Nanobody substitutions against a Pedobacter four helix bundle protein

The target was a four helix bundle protein from Pedobacter, possibly a single domain of it. The site lay along two helices and the short loop joining them. Nothing was tested at the bench, so every structure and outcome here is a computed prediction.

Target sequence: MIELFSLSNQIKKAADSVNLNIAKGCMGQSKAEFKRLLTYSVRSGLEVVSCLFMASSRNYITELEFKRLYSEYEQLCKMISKLKASL

Starting nanobody: EVQLQASGGGFVQPGGSLRLSCAASGYSISTYSVGWFRQAPGKEREFVSAISSGSGGSTYYADSVKGRFTISRDNSKNTVYLQMNSLRAEDTATYYCAPTIIINGDIFVLGERYWGQGTQVTVSS

Predicted complex (target, then binder):
């Protein structure tokens, strides 16, 4: 029970960090600053993916939920990485 | 519980060969990527090779091992292999396998907790 709460907080913090850094970048930052924020967003997204493996192995999420979330964050990281490379 | 366990290390003379195995449990190597890493005493852990998901999965190699090492997998055994040929003294290290994700050609480890104890490879006369 306590591990589920702690892991849920880790996932929420990592997910919020992805959104916050993308939003900061869209607020008219320089290209260099935008690239830096996108780098942090990718790292935060990969932290979510790492937490998903722990949550699945501890049966906190179903296999179906794991596959869906993994795919969503993998795709998000790919899109962020492509955006960063285009700047 | 996700576990990737490396085995198959040993002592070998320069120019020799070894095949390492990475047996995975709780982690589908047919669906997800696996990477090999090594660490010599007093040095940082470094990337060796990775294989991406899928039946025809792309392979990746550090420049120092290209042409000498070959990564492969056997989905029926949920096991990844590293065939190491033409071994050199500088290949001496503890070898680890780990879950990875590949983003636009860059290889990332998905968590240090999933590393096993590794397997020692020693190349010496």
């Amino acid at each position: 029970m306590i591990e589920l709460f702690s892991l849920s907080n880790q996932i929420k913090k990592a997910a919020d960090s992805v959104n916050l850094n993308i939003a900061k970048g869209c607020m008219g930052q320089s290209k260099a600053e935008f690239k830096r924020l996108l780098t942090y967003s990718v790292r935060s997204g990969l932290e979510v993916v790492s937490c998903l493996f722990m949550a699945s192995s501890r049966n906190y999420i179903t296999e179906l939920e794991f596959k869906r979330l993994y795919s969503e964050y993998e795709q998000l990281c790919k899109m962020i990485s492509k955006l960063k490379a285009s700047l | 519980e996700v576990q990737l366990q490396a085995s198959g290390g040993g002592f070998v003379q320069p120019g020799g060969s070894l095949r390492l195995s990475c047996a995975a449990s709780g982690y589908s190597i047919s669906t997800y990527s696996v990477g090999w890493f090594r660490q010599a005493p007093g040095k940082e852990r470094e990337f060796v090779s990775a294989i991406s998901s899928g039946s025809g999965g792309s392979t990746y190699y550090a420049d120092s091992v290209k042409g000498r090492f070959t990564i492969s997998r056997d989905n029926s055994k949920n096991t990844v292999y590293l065939q190491m040929n033409s071994l050199r003294a500088e290949d001496t290290a503890t070898y680890y396998c780990a879950p990875t994700i590949i983003i636009n050609g860059d290889i990332f480890v998905l968590g240090e907790r999933y590393w096993g104890q590794g397997t020692q490879v020693t190349v010496s006369s």

Numbering runs sequentially along each chain, without an antibody scheme. Substituted positions belong to the binder, and the residues they touched belong to the target. Each trial was compared with the working design, the best so far.

In the starting model, binder V2, Y27, Y32, L110 and Y114 gathered around target F53, while CDR3 stretched across L46 and V49 toward C77 and S81.

Trial 1. The substitutions were Y to F at position 32 in CDR1, and I to L at 102 and I to Y at 103 in CDR3. Y32 had rested on F53, F66 and Y70, I102 had grazed K78, and I103 had met C77 and K78. The variant underperformed heavily in silico and was dropped. No reliable pose emerged to identify the cause.

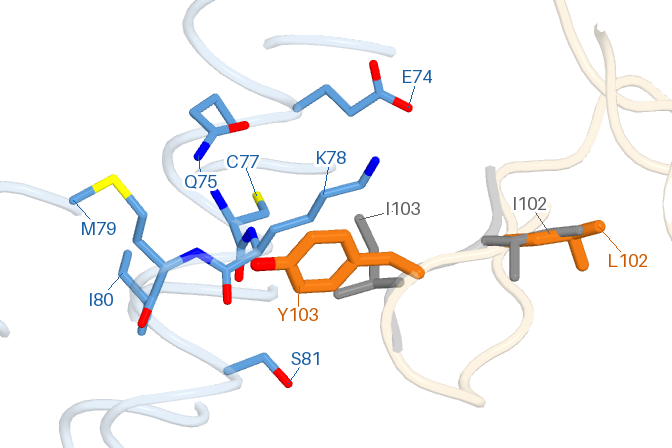
I to Y at 103 and I to L at 102, overlaid on the earlier pose near target C77 and K78, with old side chains gray, new ones orange and target residues blue. Here and below, any dashes link polar atoms that lie close in one sampled model; the description keeps to bonds found in a majority of the models.

Trial 2. S became T at position 28 in CDR1, T became G at 100, and F became Y at 108. Only F108 had held a steady contact, with L46. The modelled interface improved, and this became the working design. T28 hydrogen-bonded to E63 through both backbone and side chain, the G100 backbone bonded to Y70, and Y108 stayed on L46. Binder Y27 moved from F53 toward S56 and the I61 backbone, while I101 lost L46 and I103 lost K78. The added polar anchors may explain the gain, though no substitution was isolated.

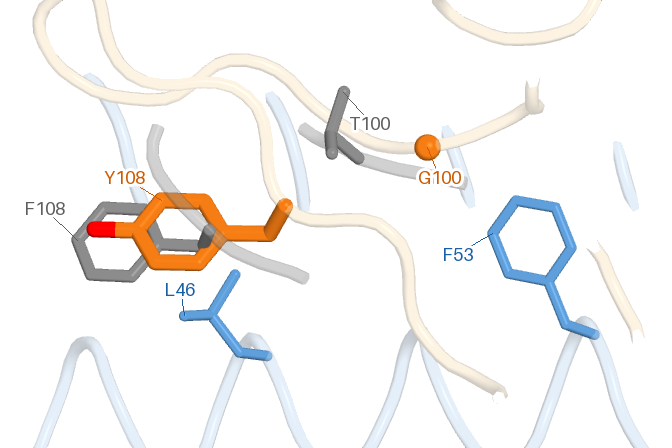
F to Y at 108 and T to G at 100, with target L46 and F53.

Trial 3. This combined S to A at position 33, L to P at 110 and R to E at 113. S33 had bonded to Y70 through backbone and hydroxyl, L110 had covered V49, S50 and F53, and R113 had brushed S57. The variant ranked about the same and was not kept. A33 retained the backbone bond, P110 retained S50 and F53, and E113 made no lasting contact. The serine hydroxyl and the leucine's reach to V49 appeared dispensable.

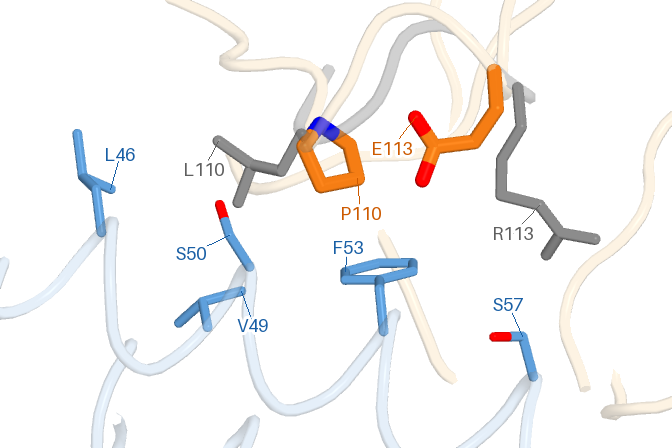
L to P at 110 and R to E at 113, with target V49, S50, F53 and S57.

Trial 4. Y went to S at position 27, I to A at 101 and L to R at 110. Y27 had lain against S56, E63 and F66 and bonded to the I61 backbone; I101 had touched V49, Y70 and E74; L110 had covered V49, S50 and F53. The variant ranked far worse, with no dependable pose. Shrinking two side chains and putting charge on a hydrophobic patch plausibly removed too much packing.

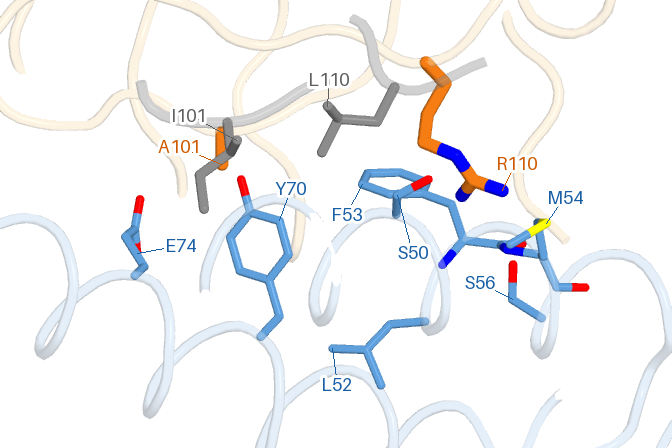
L to R at 110 and I to A at 101, overlaid on the earlier pose near target S50, F53 and Y70.

Trial 5. The substitutions were Y to A at position 27, I to E at 102 and Y to W at 114. Y27 had bonded to the target's loop, I102 had skimmed E74 and K78, and Y114 had met the ring and backbone of F53. The modelled interface deteriorated sharply, and the placement became uncertain. Losing both tyrosine hydroxyls, which can bond to exposed backbone, may have contributed.

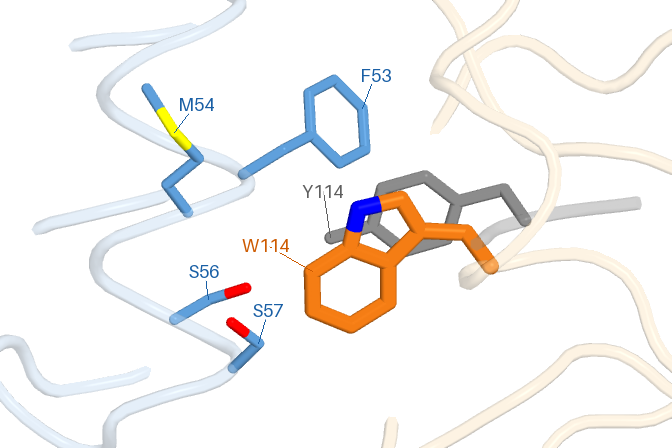
Y to W at 114, overlaid on the earlier pose near target F53, M54 and S57.

Trial 6. Y became D at position 27, P became N at 99 and I became Q at 102. Y27 had adjoined E63 and F66, P99 had rested on F53, and I102 had been peripheral. In silico, the variant underperformed by a wide margin and found no trustworthy pose. Aspartate might repel E63, and asparagine might loosen the base of CDR3.

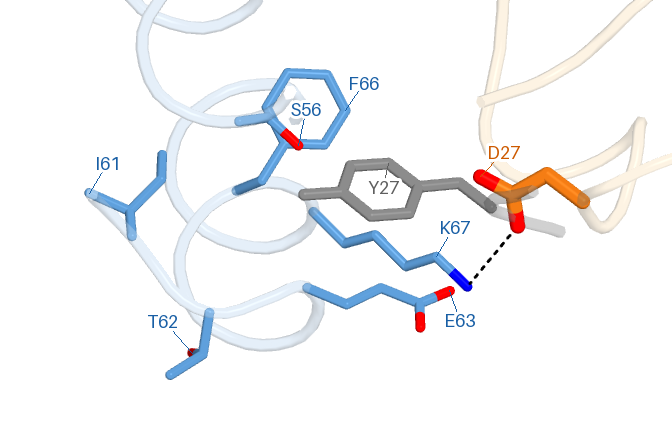
Y to D at 27, with target S56, I61, E63 and F66.

Trial 7. This made T to D at position 31, G back to T at 100 and L to I at 110. T31 had touched F66 and K67, G100 had bonded to Y70, and L110 had covered V49, S50 and F53. The variant ranked much worse. D31 formed a salt bridge with K67 but sat near the like-charged E63, and the backbone bonds from binder Y27 to I61 and T28 to E63 vanished. T100 kept the Y70 bond and I110 added Y70 packing, so disruption around CDR1 seemed the likelier cause.

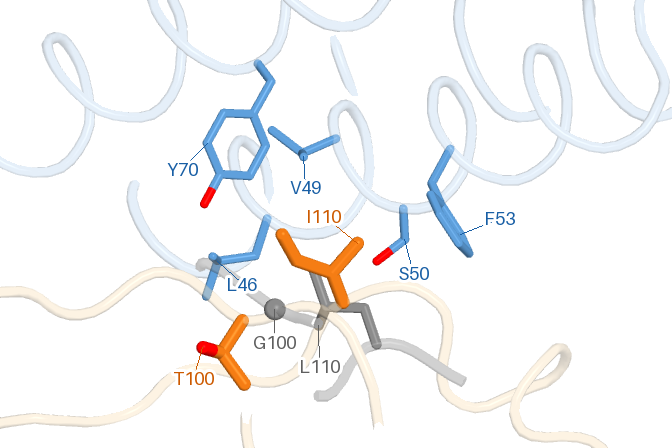
L to I at 110 and G to T at 100, with target V49, F53 and Y70.

Trial 8. Y went to F at position 32, Y to S at 108 and L to M at 110. Y32 had leaned on F66 and Y70, Y108 on L46, and L110 on V49, S50 and F53. The modelled interface deteriorated severely, leaving no credible pose. Serine was perhaps too small to cover L46.

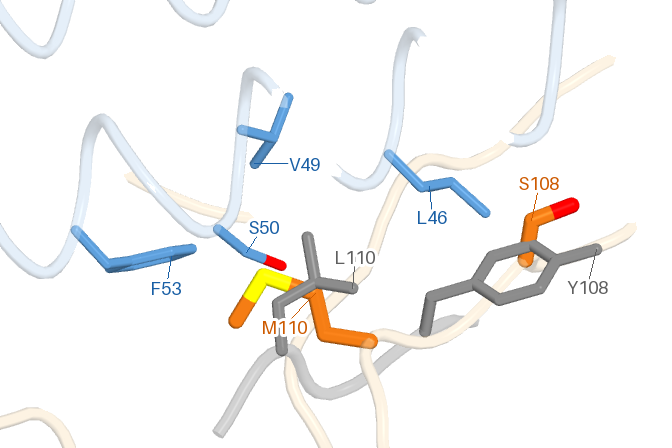
L to M at 110 and Y to S at 108, with target L46, V49 and F53.

Trial 9. The substitutions were T to V at position 28, S to T at 33 and, in CDR2, S to L at 53. These residues had hydrogen-bonded to E63, Y70 and E74, respectively. The variant ranked far worse and could not be placed reliably. Valine and leucine lack hydroxyls, which may have left two target glutamates without partners.

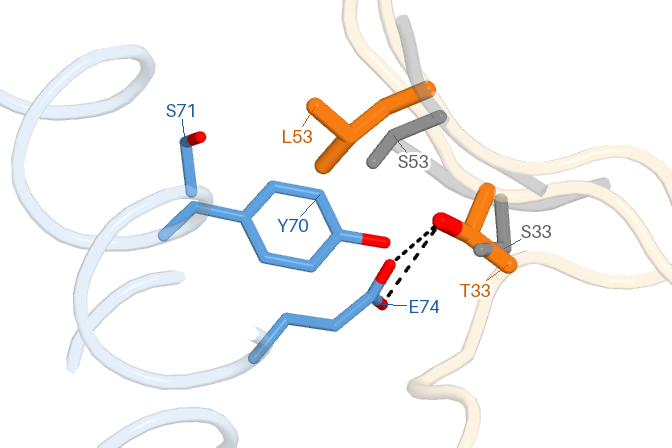
S to T at 33 and S to L at 53, with target Y70 and E74.

Trial 10. T became M at position 31, Y became Q at 32 and Y became I at 114. T31 had met F66 and K67, Y32 had met F66 and Y70, and Y114 had engaged F53. The variant underperformed greatly in silico, with no settled pose. Removing two rings from this aromatic surface was a plausible cause.

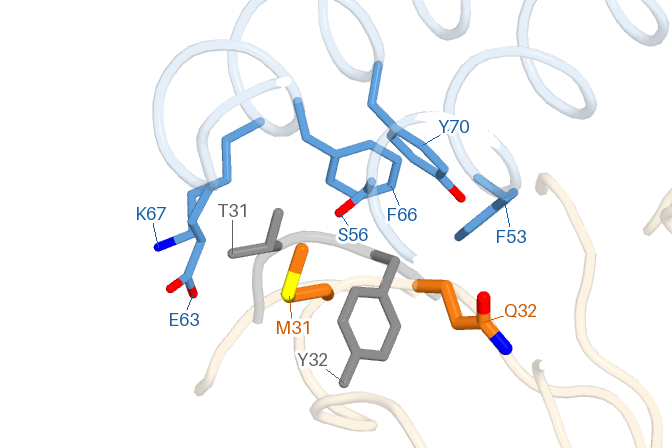
T to M at 31 and Y to Q at 32, with target F66, K67 and Y70.

Trial 11. This combined S to D at position 53, I to M at 102 and N to D at 104. Binder S53 had bonded to E74, while I102 had grazed E74 and K78, and N104 had grazed S81. The modelled interface deteriorated steeply, and its geometry was unresolved. D53 would have put a negative charge beside E74, probably replacing attraction with repulsion.

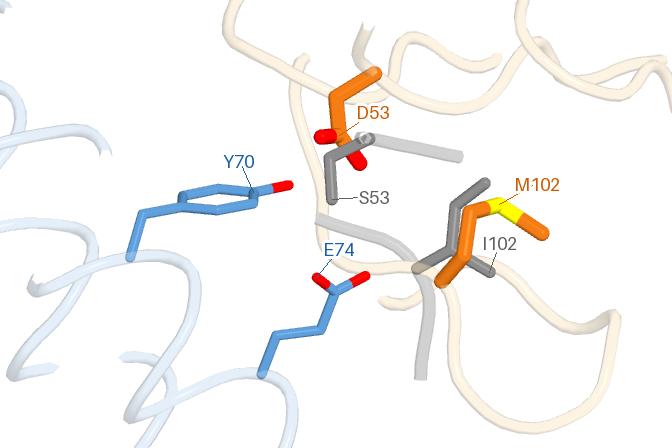
S to D at 53 and I to M at 102, with target Y70 and E74.

Trial 12. Y went to K at position 27, G to H at 100 and L to F at 110. Y27 had anchored at the target's loop, G100 at Y70, and L110 beside F53. The variant ranked much worse, without a convincing pose. Lysine gave up the aromatic packing, and the two new rings may have crowded CDR3.

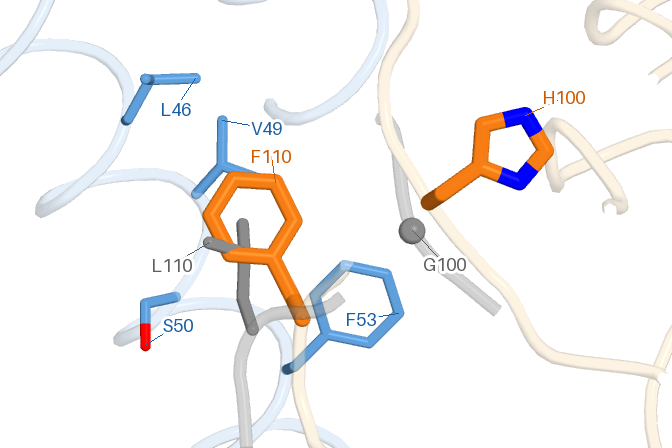
L to F at 110 and G to H at 100, with target V49, S50 and F53.

Trial 13. The substitutions were Y to L at position 32, G to N at 100 and R to G at 113. Y32 and G100 had both engaged Y70, and R113 had only brushed S57. In silico this underperformed badly, and no pose was dependable. Altering two neighbours of Y70 together may have spoiled the fit around its ring.

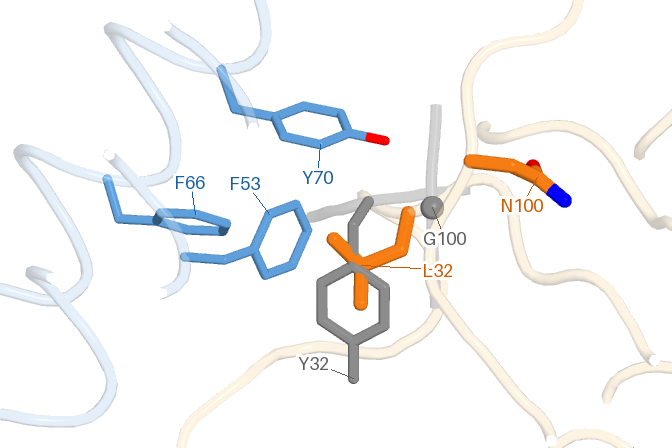
Y to L at 32 and G to N at 100, with target F53, F66 and Y70.

Trial 14. Y became H at position 27, T became I at 31 and P became W at 99. Y27 had reached the I61 backbone, T31 had touched F66 and K67, and P99 had touched F53. The variant ranked far worse and lacked a reliable placement. Histidine may have been too short for the loop bond, or tryptophan too bulky beside F53.

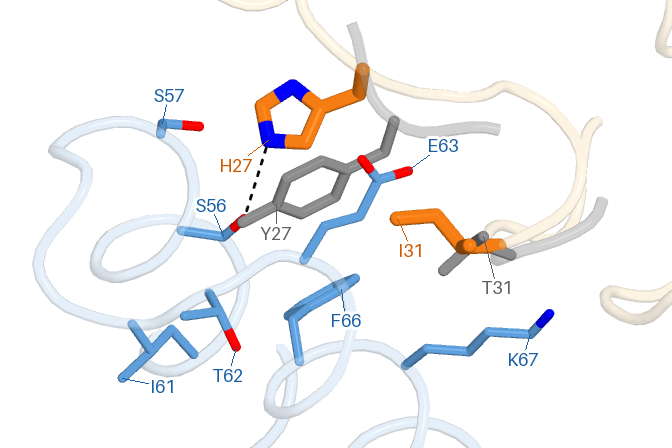
Y to H at 27 and T to I at 31, with target I61, E63, F66 and K67.

Trial 15. This made S to A at position 33, N to D at 104 and L to P at 110. S33 had bonded to Y70, N104 had skimmed S81, and L110 had covered V49, S50 and F53. The variant outperformed the working design in silico and replaced it. A33 kept the backbone bond, P110 kept S50 and F53, and D104 still only skimmed S81, so the contacts did not explain the gain. Comparison with trial 3 pointed to adding D104, retaining R113, or both.

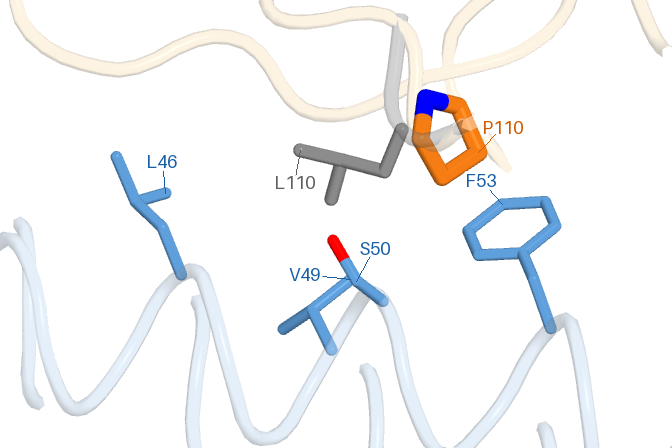
L to P at 110, with target L46, V49, S50 and F53.

Trial 16. Y went to F at position 27, Y to K at 32 and I to W at 103. Y27 had bonded to the I61 backbone, Y32 had rested on Y70, and I103 on C77. The modelled interface deteriorated drastically, with no credible pose. Phenylalanine could not supply the hydroxyl bond, although the charge at 32 or bulk at 103 could equally have been responsible.

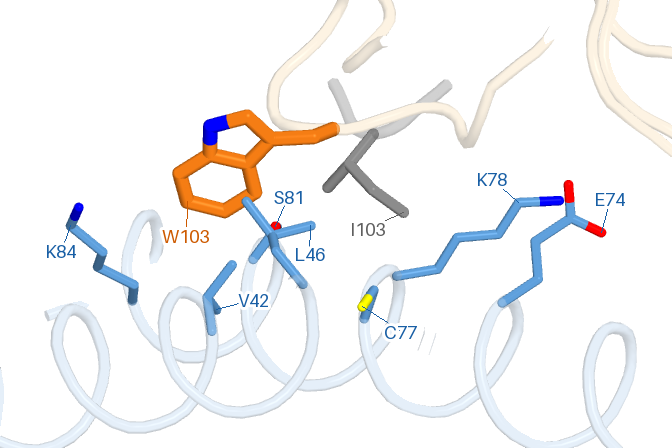
I to W at 103, with target E74, C77, K78 and S81.

Trial 17. The substitutions were I to H at position 101, I to F at 103 and P to A at 110. I101 had touched V49, Y70 and E74, I103 had touched C77, and P110 had touched S50 and F53. The variant ranked much worse. H101 traded E74 for L46, F103 added I80, A110 lost S50, and binder D104 gained a salt bridge with K84. Binder Y27 lost its bond to I61, suggesting that reshaping CDR3 unsettled the distant anchor.

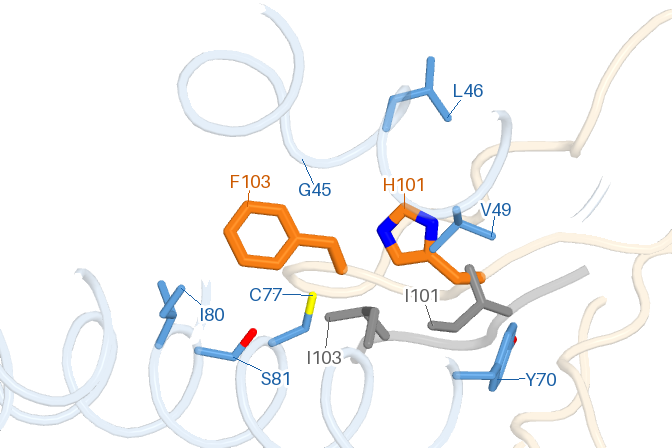
I to H at 101 and I to F at 103, with target L46, V49, Y70, C77 and I80.

Trial 18. T became D at position 31, Y became F at 32 and D became G at 104. T31 had met F66 and K67, Y32 had met Y70, and D104 had grazed S81. The variant underperformed heavily in silico. F32 spread across F53, F66 and Y70, G104 lost contact, and binder Y27 abandoned the loop for F53. D31 again lay near E63, so repulsion may have displaced CDR1, as in trial 7.

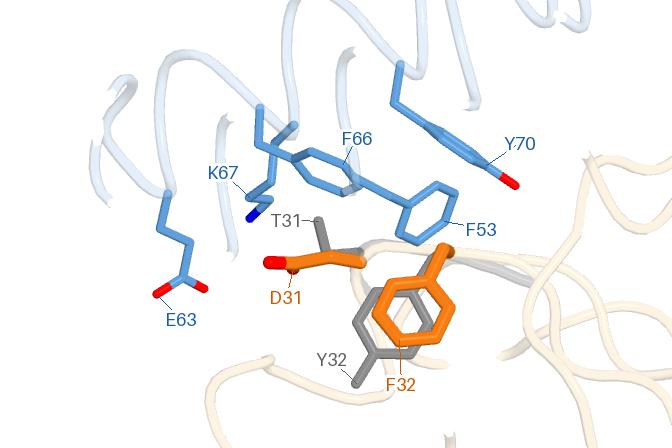
T to D at 31 and Y to F at 32, with target F53, E63, F66, K67 and Y70.

Trial 19. This combined Y to F at position 32, G to E at 100 and I to T at 102. Y32 and G100 had engaged Y70, and I102 had skimmed E74 and K78. The variant ranked far worse, yielding no trustworthy pose. Glutamate may have been too large and charged for the space beside Y70.

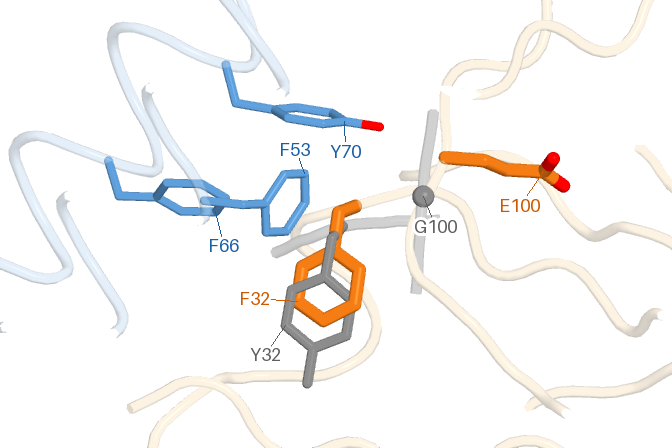
Y to F at 32 and G to E at 100, with target F53, F66 and Y70.

The best design came from trial 15 and carried T28, A33, G100, D104, Y108 and P110 from the two accepted trials. It ranked far better than the start, with moderate confidence in its predicted interface.

Final sequence: EVQLQASGGGFVQPGGSLRLSCAASGYTISTYAVGWFRQAPGKEREFVSAISSGSGGSTYYADSVKGRFTISRDNSKNTVYLQMNSLRAEDTATYYCAPGIIIDGDIYVPGERYWGQGTQVTVSS

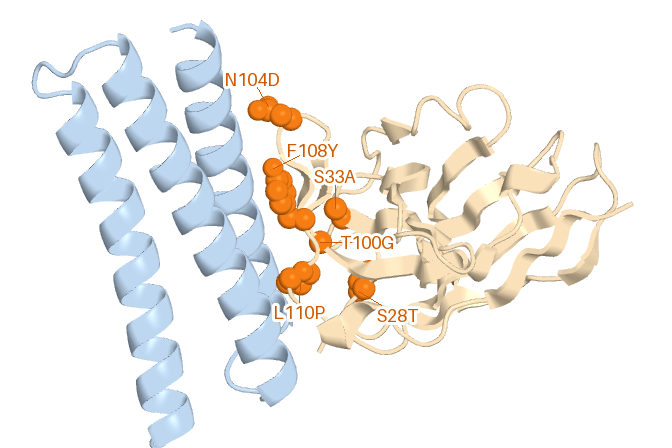
The final complex, with the target pale blue, the binder pale orange and side chains differing from the start as orange spheres.

The predictions favored hydrophobic cover for the target's aromatic centre: binder V2, P99, P110 and Y114 around F53, and Y32 and I101 against Y70, which also took backbone bonds from small residues at 33 and 100. Binder Y108 on L46 and I103 on C77 extended that cover. At the edges, they favored tyrosine at 27 reaching the I61 backbone, and neutral hydroxyls at 28 and 53 facing E63 and E74.

Because substitutions always came in groups, the cautions are inferences. The predictions disfavored replacing binder Y27 or Y32, placing acids at 31 or 53 near the target's glutamates, and adding bulk at 99, 100 or 103. Extra packing or a new salt bridge did not rescue any modelled variant that lost the bond from binder Y27 to target I61.